# Mutating a minibinder against a toprim domain-containing protein

The target is a toprim domain-containing protein from Peribacillus butanolivorans.

Target sequence: MLFTKGWFFYNIGKYKDGDMQQVHARFNVKFGEPKHLKFYESSIDLLSHATLNKKELKDTWLISMEGLKHNTVYNYVLKAKEQLKDTPESVSLCVDNDKAGKAFVEKLSMLEVKRKDDTSYSMQQELPTKGKDWNEQLKLTVKNREEAKKRTLQHKQLER

Starting binder: MPTPEETLKDLKKNLREVEKAKKKHKERRKKGKGTEKGSKMFDQAELALKLAINLPKDLMAEEQ

Predicted starting complex, target first:
């Protein structure tokens, strides 16, 4: 089963600022070997994208940058290279579909990832196609699915 | 390393704690205390925990 091969690496930070409790939750998810790396601006984006694309998670590491942090991308490419003894097969930048996210992709796409055999590839852009971020896309996808179910039920009722 | 079952129990425990703290924060907001940034952080943590708890269910449902 796909989930039993995946592993949540998470941290729940709880602290006080004066008498007010604050909370932060961070998630990374790793399935198998790091042949495919995917980078997200937030843990919610990561978890939303994983929910939308659960059949495409074999040998994939999903990493939250908690912002737009190119050093996190570099560090995980190096980690994957050490484990695989070559570069990952793909690196995807699954950031928000806004000006800042597009600028981040543009900056990083100028880099080439060089394989052992001297071939190379560019980091891939993987932006939401609906809404600003992956959670908005998840919400819209669920909403559209529920509306389609209502239409199907109404059609069956009219066929009586 | 914790089992998947222990991880799920821990996530559910943390969700209950975040929901309790979020309720207290909402009461402070009604009194003009706290911040919108704080409200957003509670909302974000709650959503992340709900997504992490529900992802295994979605994977299992597709196998049926």
């Amino acid at each position: 089963m796909l989930f039993t091969k995946g592993w949540f690496f998470y941290n729940i930070g709880k602290y006080k600022d004066g008498d007010m409790q604050q909370v932060h939750a961070r998630f990374n998810v790793k399935f198998g070997e790091p042949k495919h790396l995917k980078f997200y601006e937030s843990s919610i984006d990561l978890l939303s994208h994983a929910t939308l694309n659960k059949k495409e998670l074999k040998d994939t590491w999903l990493i939250s940058m908690e912002g737009l942090k190119h050093n996190t991308v570099y560090n995980y490419v190096l980690k994957a290279k050490e484990q695989l003894k070559d570069t990952p097969e793909s690196v995807s930048l699954c950031v928000d579909n806004d000006k800042a996210g597009k600028a981040f992709v543009e900056k990083l796409s100028m880099l080439e990832v060089k394989r052992k055999d001297d071939t190379s590839y560019s980091m891939q852009q993987e932006l939401p196609t609906k809404g600003k971020d992956w959670n908005e896309q998840l919400k819209l996808t669920v909403k559209n699915r529920e509306e389609a179910k209502k239409r199907t039920l109404q059609h069956k009722q009219l066929e009586r | 390393m914790p089992t998947p079952e222990e991880t799920l129990k821990d996530l559910k425990k943390n969700l209950r704690e975040v929901e309790k703290a979020k309720k207290k924060h909402k009461e402070r907001r009604k009194k003009g205390k706290g911040t919108e940034k704080g409200s957003k952080m509670f909302d974000q943590a709650e959503l992340a925990l709900k997504l992490a708890i529900n992802l295994p269910k979605d994977l299992m449902a597709e196998e049926q």

Nothing here is measured in the lab; every structure and every change in binding is a computed prediction.

## Early helix 2 and the ends of the chain

Q: Binder G38, in helix 2, only grazes target Q22. Could G to L at position 38 boost predicted binding?

A: Yes, it likely boosts binding, and this design becomes the running best. L38 rests against target M20 and Q22. Binder M41 also reaches target Q22, while binder L51 loses touch with target I44. Glycine has no side chain, so leucine probably covers surface that was left open, and it may steady the helix too.

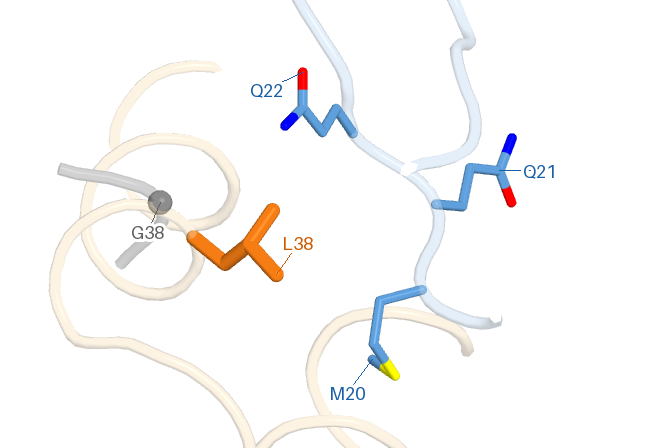
G to L at position 38 beside target M20, Q21 and Q22, with the old side chain gray, the new one orange and target residues blue. Throughout, dashed lines are the polar contacts of just the one model drawn; the discussion ignores those that don't recur across predictions.

Q: Binder P4, in helix 1, lies against target F3. Would P to A at position 4 be a gain or a loss for predicted binding?

A: Neither one, so the running best keeps proline. Binder A4 has no lasting contact with the target, which suggests that the proline's contact contributes little.

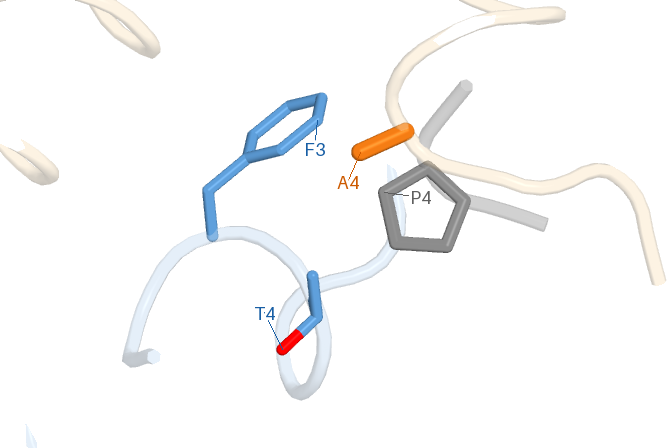
P to A at position 4, with target F3 and T4.

Q: Binder M1, in the opening loop, touches target W7, and binder E62, in helix 2, forms a salt bridge with target K54. Is the design with M to H at position 1 and E to M at position 62 predicted to be a stronger binder?

A: Yes, it is modelled as stronger, and both mutations are carried forward. H1 stays on target W7, while M62 gives up the salt bridge and lies along target K54 and K55. Binder N14 gains a hydrogen bond to target Y10, and binder L38 reaches target Q21. Methionine may suit the long hydrocarbon stems of the lysines, but neither mutation can be credited alone.

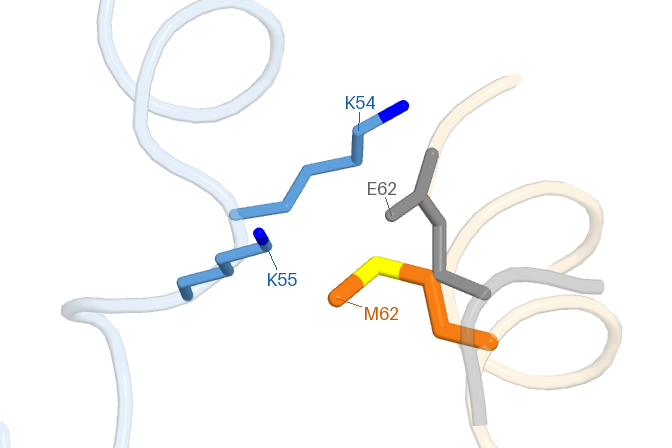
E to M at position 62, with target K54 and K55.

Q: Binder L38 touches target Q21 and Q22, and binder D58, also in helix 2, has a salt bridge to target K54. What's the likely effect of L to G at position 38 with D to E at position 58?

A: A large predicted loss in binding, and the running best stands. G38 holds no steady contact, and E58 touches target K54 without the salt bridge. Binder L59 and M62 come away from target K54, and M62 from target K55 as well. Removing the leucine probably undoes its earlier benefit, though the longer acid at position 58 may share the blame.

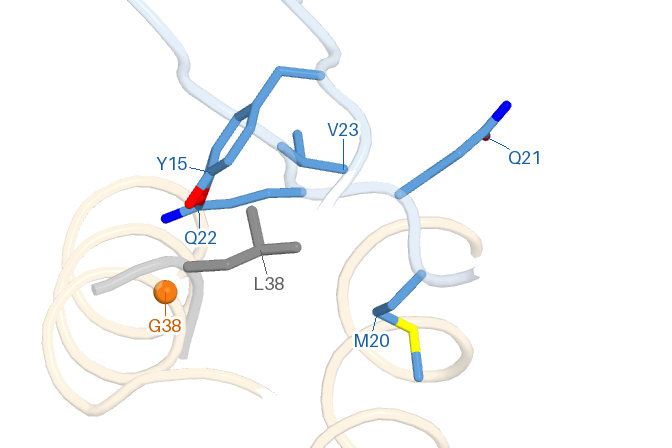
L to G at position 38, with target Y15 and M20 through V23.

## Along the two helices

Q: Binder A21, in helix 1, touches target M20, while binder K37, in helix 2, has no regular partner on the target. Could A to G at position 21 with K to R at position 37 boost predicted binding?

A: Yes, it likely does, and the running best takes on both. G21 only brushes target Y15, and R37 still has no regular partner. Binder L49 gains target A25, but binder N14 loses its hydrogen bond to target Y10 and binder L38 leaves target Q21. These contacts do not clearly explain the gain.

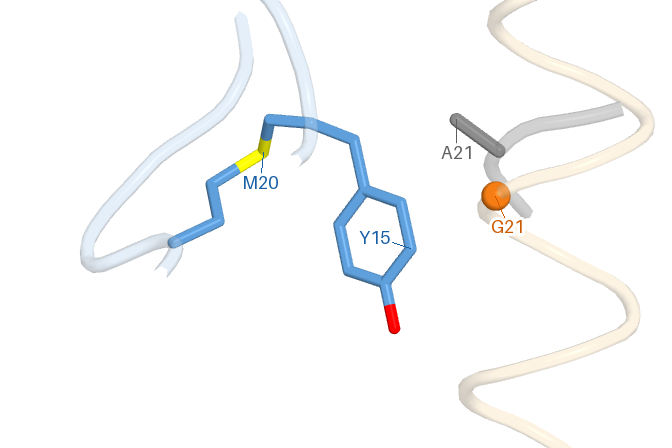
A to G at position 21, with target Y15 and M20.

Q: Binder H1 sits on target W7, and binder A45, in helix 2, on target H24. Would H to Y at position 1 with A to S at position 45 be a gain or a loss for predicted binding?

A: A large loss, and neither mutation is kept. Y1 touches target W7 and F9, and S45 hydrogen-bonds to the backbone of target V23 and A25. Binder V18, R28 and M41 pick up contacts, while binder F42 loses target V23. New contacts need not mean improvement: burying a hydroxyl may cost more in lost bonds to water than it recovers, though the tyrosine could also be responsible.

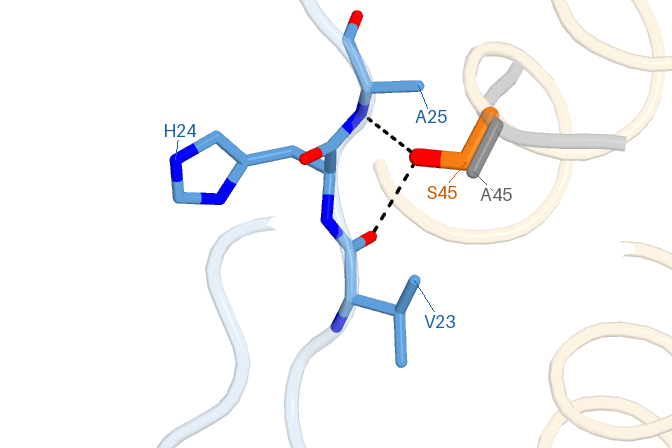
A to S at position 45, with target V23, H24 and A25.

Q: Binder P56 lies within helix 2, against target F8. Is the design with P to V at position 56 expected to be a stronger binder?

A: Yes, it is predicted to be stronger, and it becomes the running best. V56 touches both target F3 and F8, and binder E63 gains a hydrogen bond to the backbone of target L2. Valine probably fits these aromatic rings well, and it restores the backbone NH that proline lacks, which may help the helix.

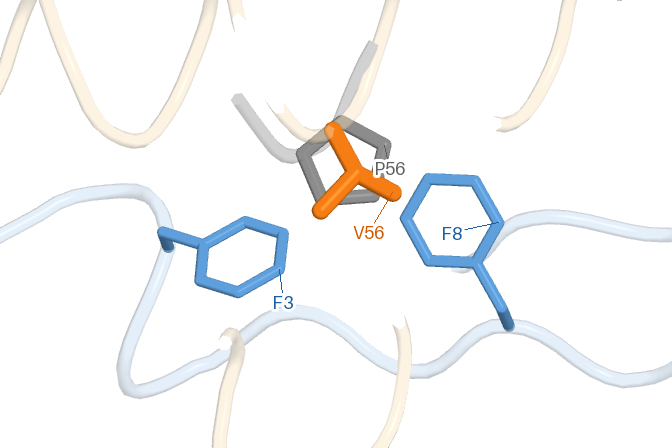
P to V at position 56, with target F3 and F8.

Q: Binder D10, in helix 1, hydrogen-bonds to target Y10, and binder L55, in helix 2, nestles among target F8, A50 and K54. What's the likely effect of D to A at position 10 with L to Q at position 55?

A: A large predicted loss in binding, so the running best is unchanged. The binder can no longer be placed reliably on the target, leaving no new contacts to read. Losing the hydrogen bond, putting a polar amide in a mostly greasy site, or both could be the cause.

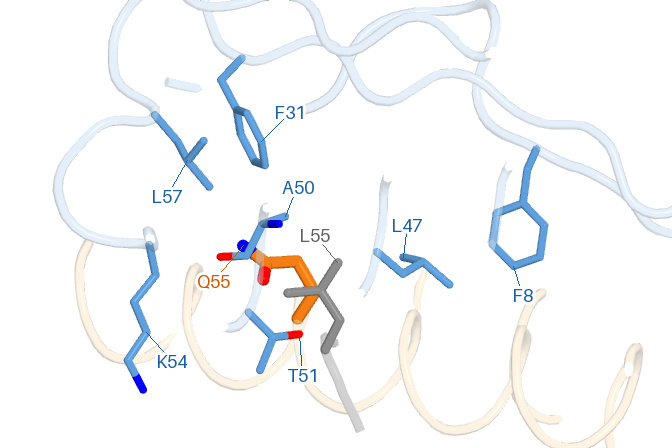
L to Q at position 55, with target residues including F8, A50 and K54.

## The rim and the patch around target F27

Q: Binder E63, at the end of helix 2, touches target M1, L2 and F3 and hydrogen-bonds to the backbone of L2 and F3. Could E to D at position 63 boost predicted binding?

A: No, binding likely stays level, and the running best keeps E63. The shorter D63 only skims those same residues. Their exposed position near the target's chain end may make these contacts worth little.

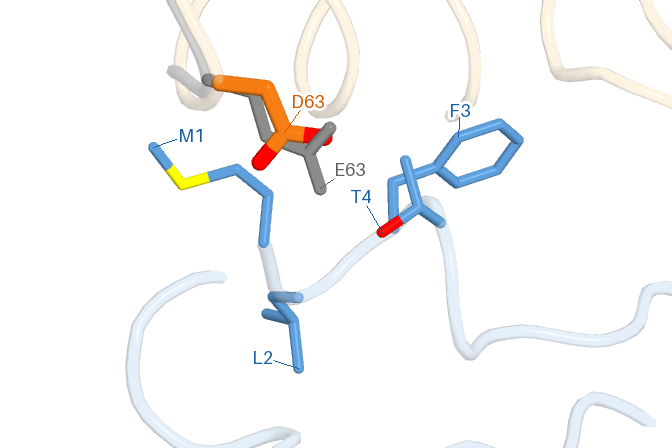
E to D at position 63, with target M1 through T4.

Q: Binder R37 has no lasting contact with the target. Would R to Y at position 37 be a gain or a loss for predicted binding?

A: Neither one, and R37 stays. Y37 finds no steady partner either, and binder L49 slips off target A25. The position seems to tolerate quite different side chains because it lies outside the contact surface.

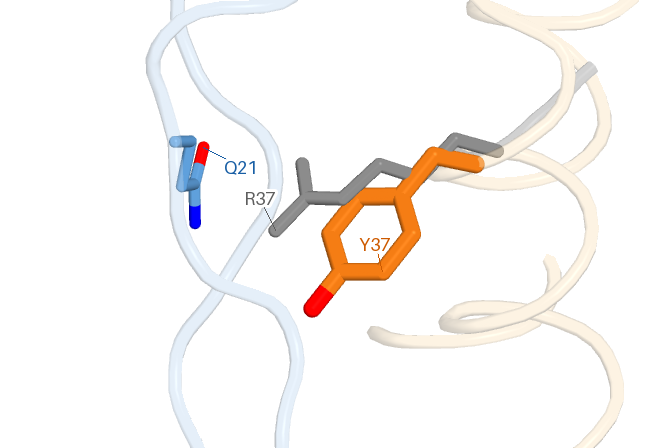
R to Y at position 37, with target Q21.

Q: Binder A48, midway along helix 2, faces target F27. Is the design with A to L at position 48 predicted to be a stronger binder?

A: No, it is modelled as weaker and is set aside. L48 reaches target A25, F27, S43 and I44, but binder A45 loses target H24 and binder L49 loses target A25. The larger side chain probably props the helix away from a surface that alanine lets it approach.

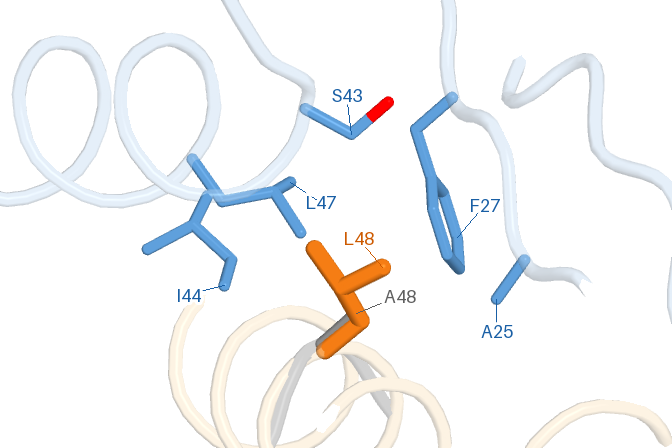
A to L at position 48, with target A25, F27, S43, I44 and L47.

Q: Binder V18, in helix 1, grazes target I12, and binder E63 lies against target M1, L2 and F3, with hydrogen bonds to the backbone there. What's the likely effect of V to I at position 18 with E to V at position 63?

A: Likely no real change in computed binding, so neither is kept. I18 settles against target I12, while V63 only brushes target M1, F3 and T4. A gain and a loss could cancel, though the aspartate result already suggests that position 63 matters little.

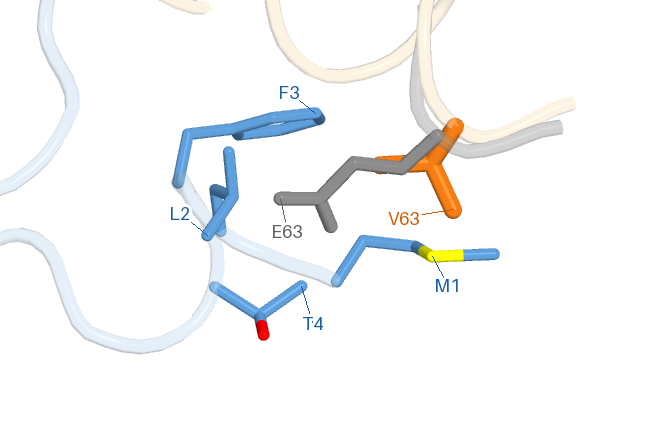
E to V at position 63, with target M1 through T4.

## The middle of helix 2

Q: Binder L51 touches target I44 and L47, and binder L55 touches target F8, A50 and K54. Could L to Y at position 51 with L to P at position 55 boost predicted binding?

A: No, it likely reduces binding sharply, and both leucines stay. No dependable arrangement of the complex emerges. Proline may disrupt the helix and tyrosine may be too bulky, but this design cannot separate their effects.

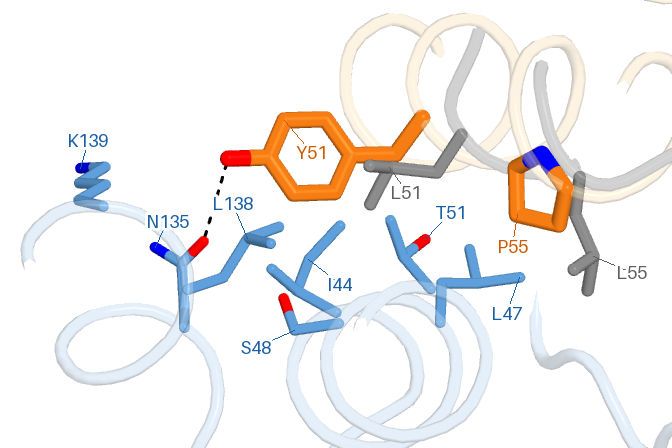
L to Y at position 51 and L to P at position 55, with target residues including I44, L47 and L138.

Q: Binder F42 leans on target Y15 and V23, and binder A48 on target F27. Would F to P at position 42 with A to E at position 48 be a gain or a loss for predicted binding?

A: A large loss, and the running best stands. P42 hardly reaches target V23, while E48 meets target F27, S43 and I44. Binder Q44 and L49 lose target I44 and A25 respectively, although binder N14 regains its hydrogen bond to target Y10. Either mutation could hurt: one trades an aromatic ring for a helix breaker, and the other brings bulk and charge to a largely nonpolar patch.

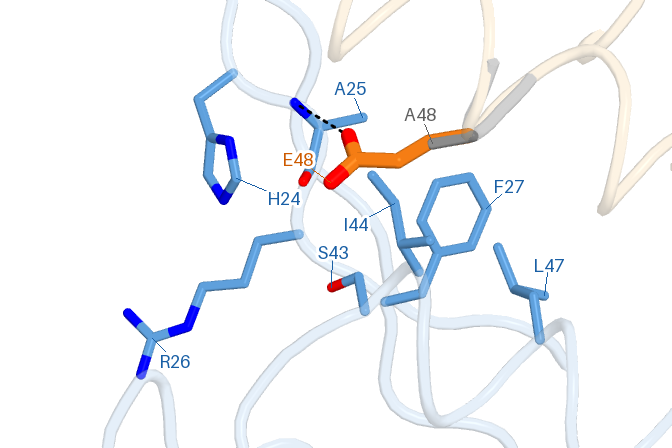
A to E at position 48, with target residues including F27, S43 and I44.

Q: Binder A52 sits against target F27 and L47. Is the design with A to L at position 52 expected to be a stronger binder?

A: No, it is predicted to be far weaker, so alanine stays. L52 keeps those partners and adds target F8. However, binder L11 loses target F27, binder L55 loses target F8, and binder E63 loses its hydrogen bond to the backbone of target F3. The leucine appears to crowd its neighbours off the aromatic rings.

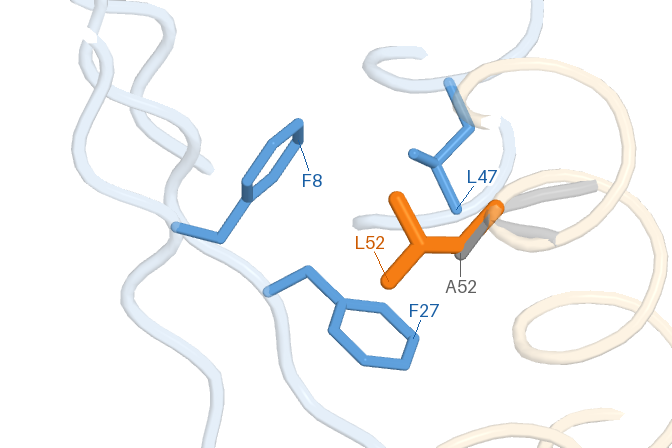
A to L at position 52, with target F8, F27 and L47.

Q: Binder L51 rests on target I44 and L47. What's the likely effect of L to F at position 51 on its own?

A: A large predicted loss in binding, and leucine stays. F51 keeps both partners and reaches target L138. Binder N14 and L59 gain contacts, but binder H1, Q44 and L55 lose target W7, I44 and F8 respectively. A rigid ring here probably shifts how the binder sits, which would also fit the earlier design containing tyrosine at this position.

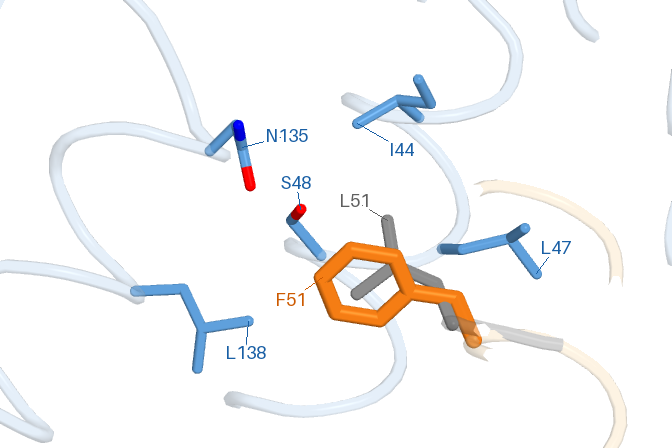
L to F at position 51, with target I44, L47, S48, N135 and L138.

## The whole interface

The best design overall is the one that introduces P to V at position 56. It also carries binder H1, G21, R37, L38 and M62, and it is predicted to bind far better than the start.

Final binder: HPTPEETLKDLKKNLREVEKGKKKHKERRKKGKGTERLSKMFDQAELALKLAINLVKDLMAMEQ

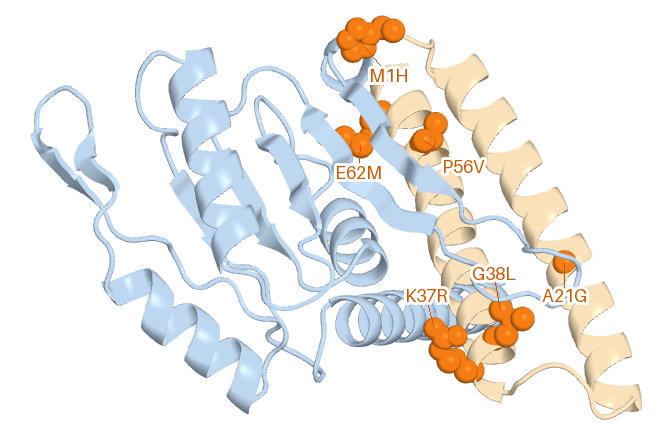
The final complex, with the target pale blue, the binder pale orange and the side chains that differ from the start as orange spheres.

The predictions favor a closely fitted, nonpolar face on helix 2. Binder positions 48 and 52 do best with alanine against target F27, and position 51 with leucine against target I44 and L47. Leucine at 38, by target M20 and Q22, and valine at 56, by target F3 and F8, each improve predicted binding on their own.

Binder D10, F42, A45, L55 and D58 look worth keeping: the acids for their polar bonds to target Y10 and K54, and the others for nonpolar contact. That evidence comes only from paired mutations, as does the support for binder H1, G21 and M62. Binder positions 4, 37 and 63 tolerate the single replacements tried.

The predictions argue against extra bulk at binder positions 48 and 52 and an aromatic ring at 51. Less certainly, they also disfavor proline within helix 2 and polar or charged groups on its buried face.